The target is a nucleotidyltransferase from Pseudomonadota, possibly a single domain of the protein. The site is a largely hydrophobic surface formed by helices, strands and loops, and the binder is a nanobody.

Target sequence: MALRVPQDKLKKLCRRYHIRKLAVFGSAARGELGPRSDVDLMVEFEPNRAPSLWDAPAVDKAFSALFGNRPVDLVPPEVMRNPYRRRTIARDLKVLYEAK

Starting nanobody: EVQLVESGGGLVQPGGSLRLSCAASGFTFSDLVMAWFRQAPGKEREFVAESHSEDDINYGASVVGRFTMSRDDSKNTVYLQMNSLRAEDTAVYYCAAARPLVSWRIEIYWGQGTLVTVSS

Co-folded model of the target and the binder:
Amino acid sequence: MALRVPQDKLKKLCRRYHIRKLAVFGSAARGELGPRSDVDLMVEFEPNRAPSLWDAPAVDKAFSALFGNRPVDLVPPEVMRNPYRRRTIARDLKVLYEAK
Amino acid sequence: EVQLVESGGGLVQPGGSLRLSCAASGFTFSDLVMAWFRQAPGKEREFVAESHSEDDINYGASVVGRFTMSRDDSKNTVYLQMNSLRAEDTAVYYCAAARPLVSWRIEIYWGQGTLVTVSS
């Protein structure tokens, strides 16, 4: 099942949280979402603009609402430093938003 | 599951000191990011301090130099030593823990809070 994401809401949310790059990977990127499947998102924030980890539930909820209230897993780009995770993630990675 | 129990709140005069404790139970304490927050009446919850490890502690600007957070992983306990207290430090102080899940999600736990009143 391919994701459909409201572009205006996507851009607004990414600007609100100072996101430089947002991408989907995993089952959502492959079009293999089940009805209750999580959405795996890689989120790169502008330097020194990332929300604190204590804000994480609010950020998760905002992105969950964008994806039909599905659970989301927001992953920082630092995960790509692990070569095994990089190979798995890069295989499926689909960019949804990138700031100029 | 993680449970957080604060203690040590009370009434103290300006310029005084108070030490808060927070005991954590429920799983591996060394994996948690521990923090203190506070909430004064009518205000939003404010970050006070956080500890990623015994050697990695960050403070909010309003308390730096006056408050010291410490962490004892062998006792599953964090402390907040509050010195040079002022009336504006009056608040309910909350212990918090952030637990990384198997995915990259973070689970956050809050204690019940302990009241600190700084008054003449």

All structures here are models, and all binding effects are computed from them rather than measured. Residues are numbered sequentially along each chain, without an antibody scheme.

At the start, the binder's V33, A35, F37, A96, A98 and I108 surround target W54, while its E50 hydrogen-bonds to that tryptophan. In the binder's CDR3 loop, I106 meets target L53, and W104 lies against target V75, P76, V79 and R85.

## Candidate 1

What follows from S30T in CDR1 and S103F in CDR3?

Prediction: Binding is essentially unchanged, so neither replacement is kept. Position 30 makes no stable contact either way. S103 only grazed target D73, whereas F103 covers target V75, P76, V79 and R85. Binder W104 gives up target V75 for A56, so the new ring may partly duplicate existing packing.

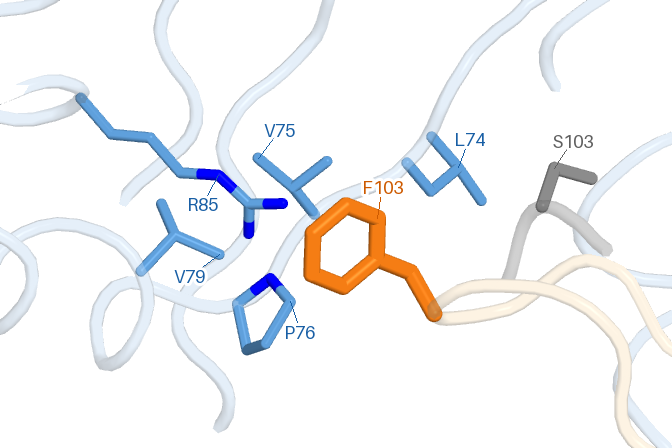
S103F near target V75, P76 and V79, with the old binder overlaid on the new pose: old side chain gray, new orange, target residues blue. These views use one predicted model apiece and draw its polar contacts as dashes; a bond that most other predictions lack is treated as absent in the text.

## Candidate 2

What if S103F is paired with its neighbor V102H?

Prediction: The calculation favors this pair, which becomes the working design. H102 hydrogen-bonds to target D73, where valine had no lasting contact. F103 covers target V75, P76 and V79, and binder W104 shifts onto target F45, P51 and A56. Comparison with the first candidate suggests that histidine contributes, at least alongside F103.

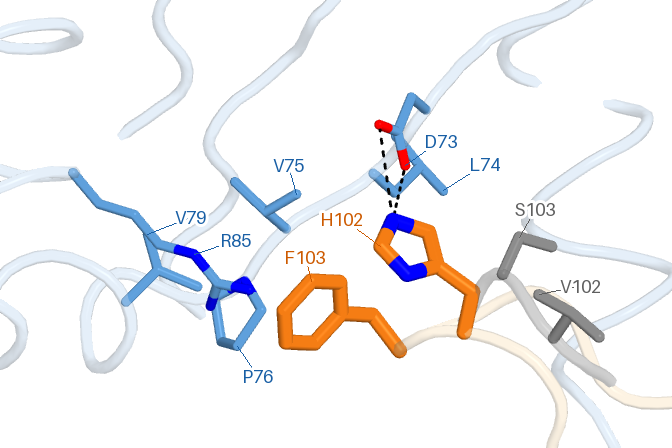
V102H and S103F near target D73, V75 and P76, with the old binder overlaid on the new pose.

## Candidate 3

Does shortening two CDR3 side chains, through I106V and E107D, matter?

Prediction: The pair is tolerated without gain and is not adopted. Isoleucine rested on target L53 and A56, which valine merely brushes, and position 107 stays unengaged. Binder H102 loses its bond to target D73, suggesting that this bond is dispensable.

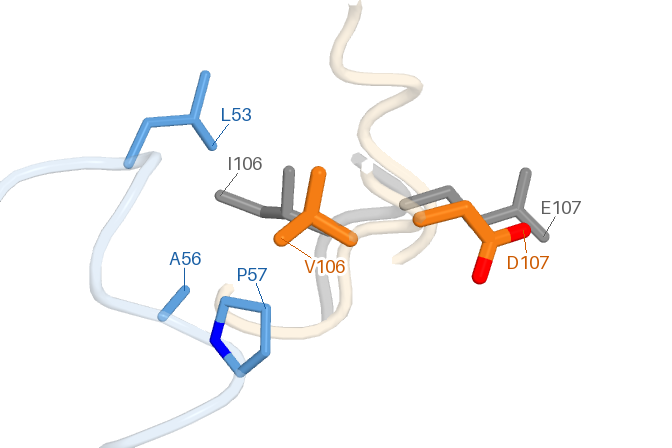
I106V and E107D with target L53, A56 and P57.

## Candidate 4

How do V33L in CDR1 and E50L in CDR2 fare?

Prediction: They are strongly disfavored. V33 touched target L53 and W54, and E50 hydrogen-bonded to W54. No reliable pose emerges, so any explanation is an inference: leucine cannot accept the indole's hydrogen bond, and extra bulk at 33 may crowd the ring.

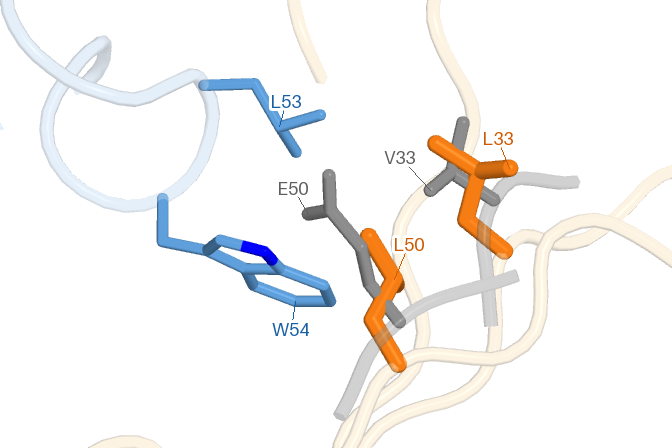
V33L and E50L beside target L53 and W54.

## Candidate 5

What should we expect from F103D with I106L?

Prediction: A much weaker binder is expected. Aspartate abandons the ring's contacts with target V75, P76 and V79, and L106 keeps target L53 but loses A56. A new salt bridge from binder R105 to target D73 does not compensate. A short, charged side chain probably suits this nonpolar patch poorly.

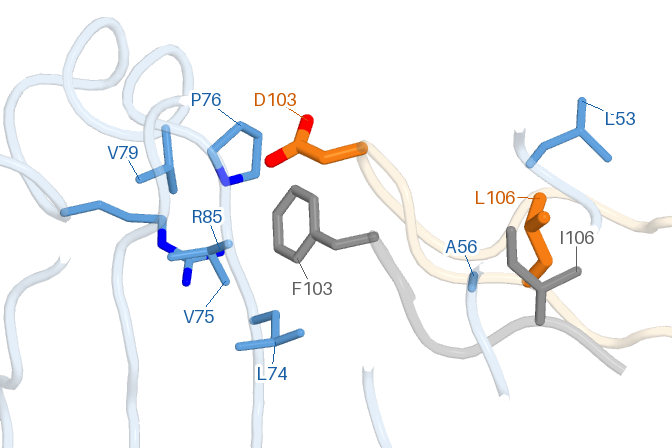
F103D and I106L with target L53, A56, V75 and P76.

## Candidate 6

What about two tyrosines in CDR1, M34Y and A35Y?

Prediction: Binding is sharply reduced, and the complex cannot be modelled with confidence. A35 sat directly against target W54, while M34 scarcely reached it. Tyrosine at 35 may fill the space the tryptophan needs, though the change at 34 could also disturb the fold.

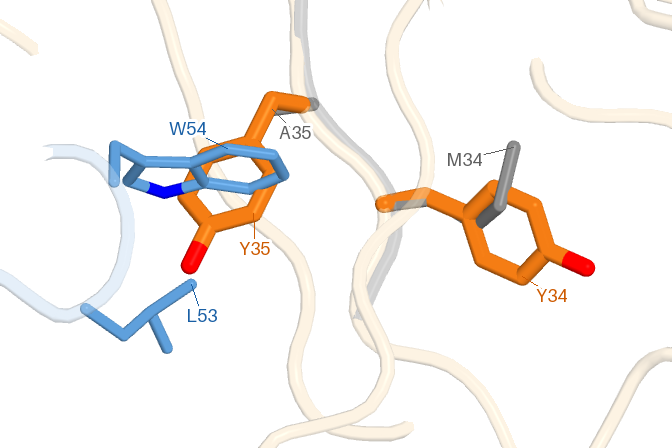
M34Y and A35Y overlaid on the earlier pose, near target L53 and W54.

## Candidate 7

How does V33E combine with A98L, at the base of CDR3?

Prediction: The combination is damaging. L98 adds target L53 to alanine's contact with W54, but E33 loses most of valine's packing on both. Binder F103 also leaves target V75. Either charge or crowding beside the tryptophan could be responsible.

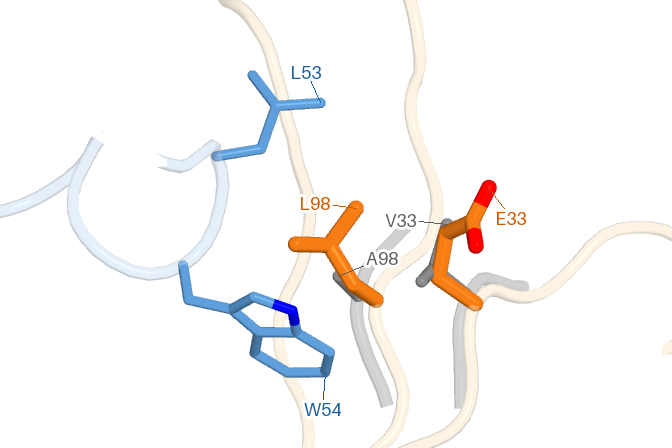
V33E and A98L beside target L53 and W54.

## Candidate 8

What happens when W104L accompanies I106V?

Prediction: Binding improves, and both replacements enter the working design. L104 retains tryptophan's contacts with target F45, A56 and L74, dropping P51, and V106 holds target L53 and A56. Binder F103 trades target V79 for L74. Since I106V was neutral in another pairing, a better fit of leucine is plausible, though not isolated.

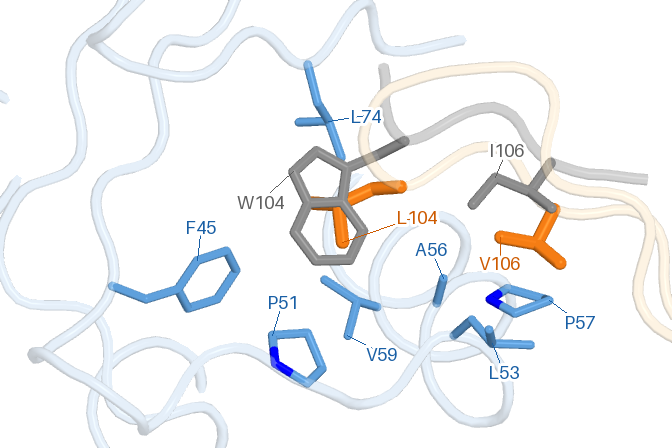
W104L and I106V among target F45, L53, A56 and L74.

## Candidate 9

Suppose one CDR3 side chain grows and another shrinks: what do V106Y and I108V do?

Prediction: The calculation heavily disfavors them. Position 106 still meets target L53 and A56, and position 108 still meets target W54 and P57. The contacts do not explain this result.

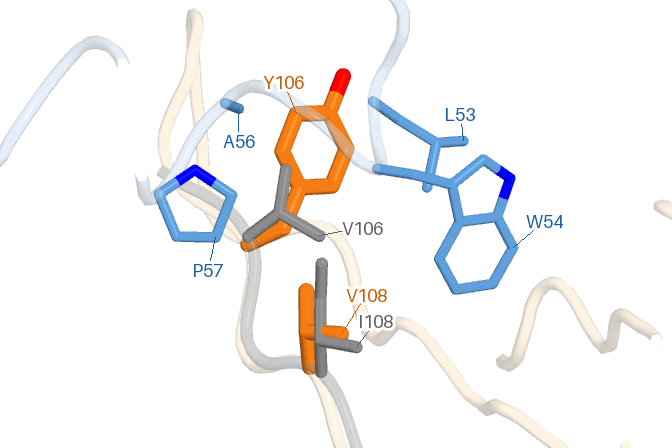
V106Y and I108V with target L53, W54, A56 and P57.

## Candidate 10

Where do E50Q and L104P lead?

Prediction: This candidate is expected to be a weaker binder. Glutamine preserves the hydrogen bond to target W54. Proline loses target F45 while gaining V59, D60 and V72, and binder F103 moves off target V75 and P76. Proline's constrained backbone may redirect the loop.

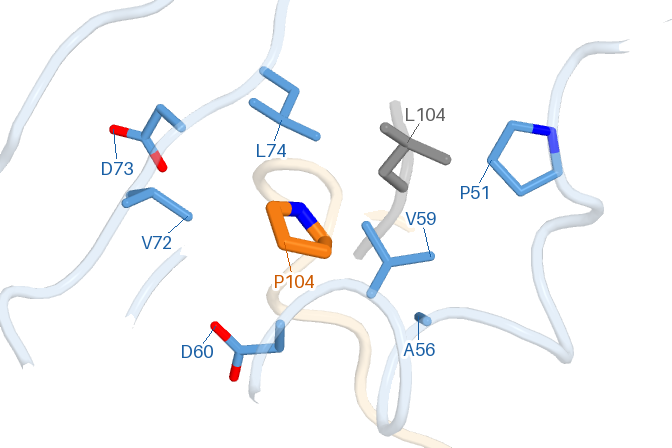
L104P near target A56, V59, D60, V72 and L74.

## Candidate 11

What is the effect of V33L with F103Q?

Prediction: The pair is severely damaging. L33 reaches target W54 as well as L53. Q103 keeps target V75 and P76 but loses L74, and binder L104 parts from target F45. A polar amide may be a poor substitute for the ring, although L33 could share the blame.

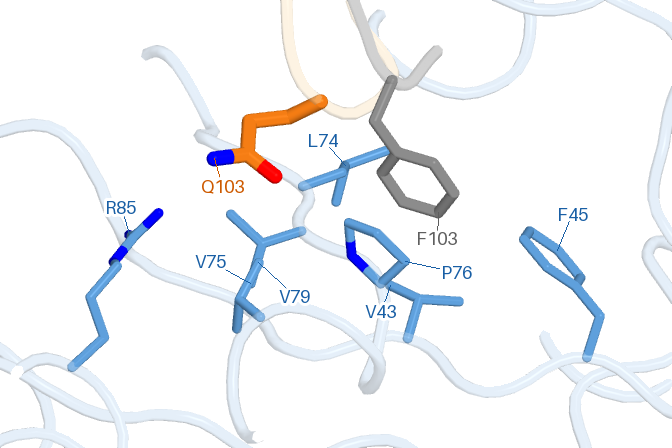
F103Q beside target L74, V75 and P76.

## Candidate 12

And if the side chains stay hydrophobic, as in F103L and L104V?

Prediction: Binding is greatly reduced. Of target L74, V75 and P76, position 103 retains only V75. Position 104 keeps target L74 but loses F45 and A56. Reach and shape appear to matter as well as hydrophobicity.

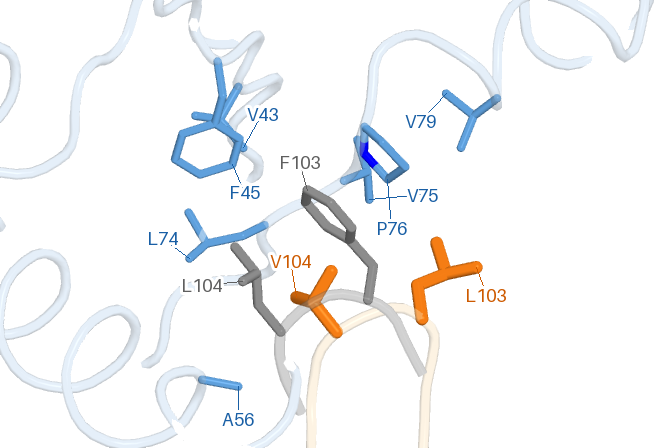
F103L and L104V with target F45, A56, L74 and V75.

## Candidate 13

How does A98L behave alongside F103I?

Prediction: A far weaker binder is expected. L98 again adds target L53 to W54, but binder V33 loses its hold on that leucine. I103 keeps only target P76, suggesting that a branched chain cannot span the surface the ring covered.

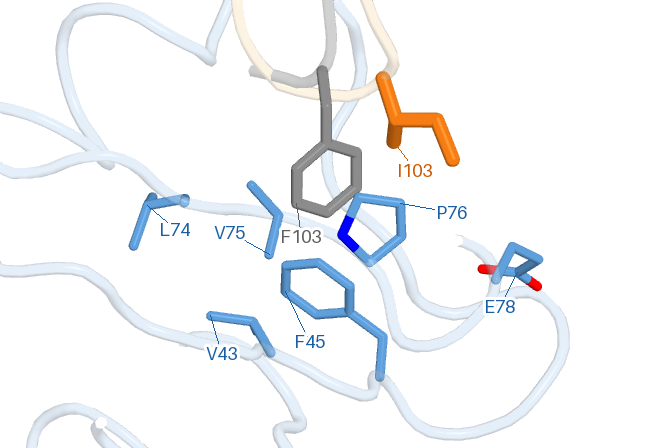
F103I near target L74, V75 and P76.

## Candidate 14

What comes of R105K and E107D, which both preserve charge in CDR3?

Prediction: They are advantageous and join the working design. R105 had no persistent contact in the preceding working design. K105 lies against target D60, forms a salt bridge with it, and hydrogen-bonds to the backbone of target V72. Position 107 remains unengaged, so lysine is the likelier contributor, though it is never tested alone.

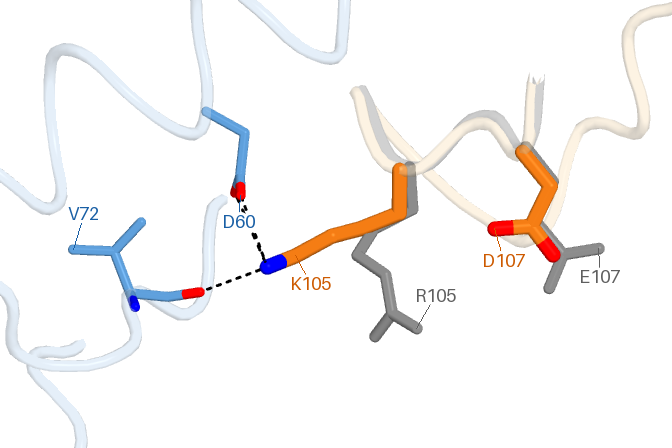
R105K and E107D with target D60 and V72.

## Candidate 15

What if K105R restores arginine together with F103G?

Prediction: Binding is reduced. Glycine only skims target L74 and P76, where the ring had packed. Arginine keeps the bond to target V72 but switches its salt bridge from target D60 to D38. Binder L104 gains a backbone hydrogen bond with target L74, which may soften the loss.

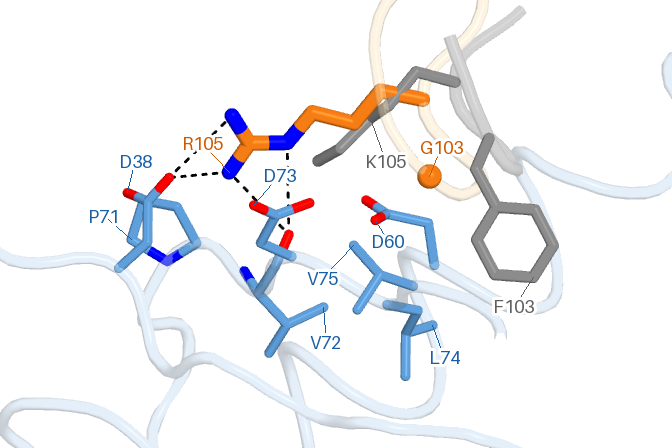
F103G and K105R with target D38, D60, V72 and L74.

## Candidate 16

How does the interface respond to A35D and L104F?

Prediction: This candidate is strongly disfavored by the calculation. D35 still touches target W54 and adds a hydrogen bond, while F104 extends beyond target F45 and L74 to V43, A56 and V59. Those gains do not account for the outcome; burying a charge at 35 may cost more than they return.

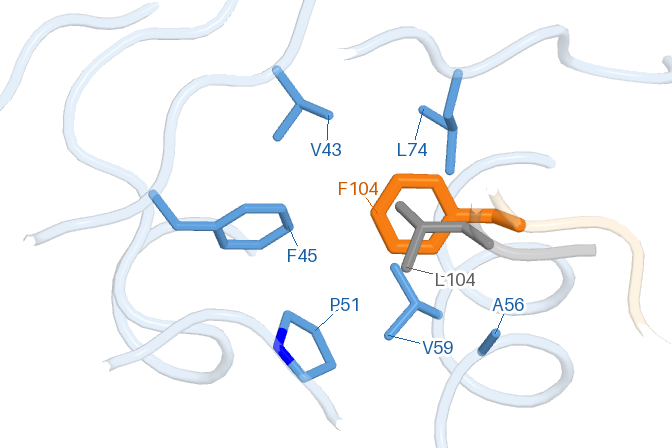
L104F among target V43, F45, A56, V59 and L74.

## Candidate 17

What do A98E and L104I bring?

Prediction: They are highly damaging, and no dependable pose is found. A98 had touched target L53 and W54, and L104 target F45 and L74. A carboxylate in the tryptophan's pocket is a plausible cause, but isoleucine's different branching may also matter.

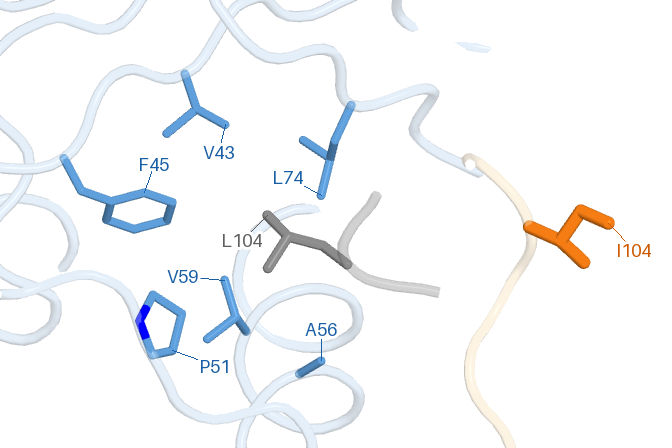
L104I overlaid on the earlier pose, near target F45 and L74.

## What the target asks of a binder

The best design is candidate 14, which carries V102H, S103F, W104L, R105K, I106V and E107D. It is predicted to bind far better than the start, with moderate confidence in the modelled interface.

Final nanobody: EVQLVESGGGLVQPGGSLRLSCAASGFTFSDLVMAWFRQAPGKEREFVAESHSEDDINYGASVVGRFTMSRDDSKNTVYLQMNSLRAEDTAVYYCAAARPLHFLKVDIYWGQGTLVTVSS

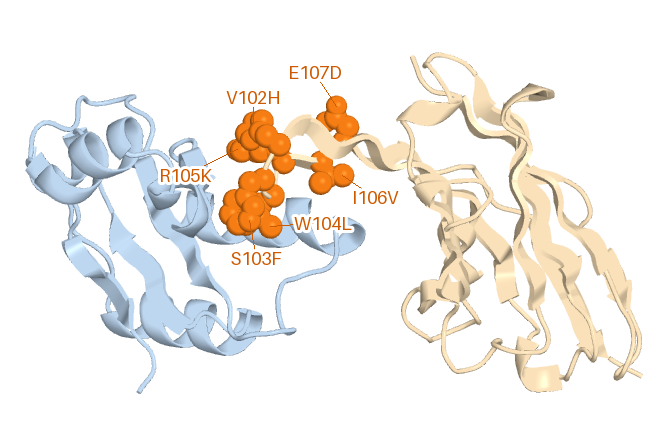
The final complex, with the target pale blue, the binder pale orange and side chains that differ from the start as orange spheres.

Because replacements come in pairs, preferences at single positions are inferences. The predictions favor preserving the pocket around target W54: small, nonpolar V33, A35, A96 and A98 in the binder, hydrophobic walls from F37 and I108, and a hydrogen-bond acceptor at 50.

In CDR3, they favor phenylalanine at 103 across target L74, V75 and P76, leucine at 104 against target F45 and L74, and valine or isoleucine at 106 beside target L53 and A56. Lysine at 105 complements this packing by pairing with target D60.

The calculations argue against added bulk or charge in the tryptophan pocket, removal of the ring at 103, and proline at 104. Extra contacts alone do not ensure better predicted binding.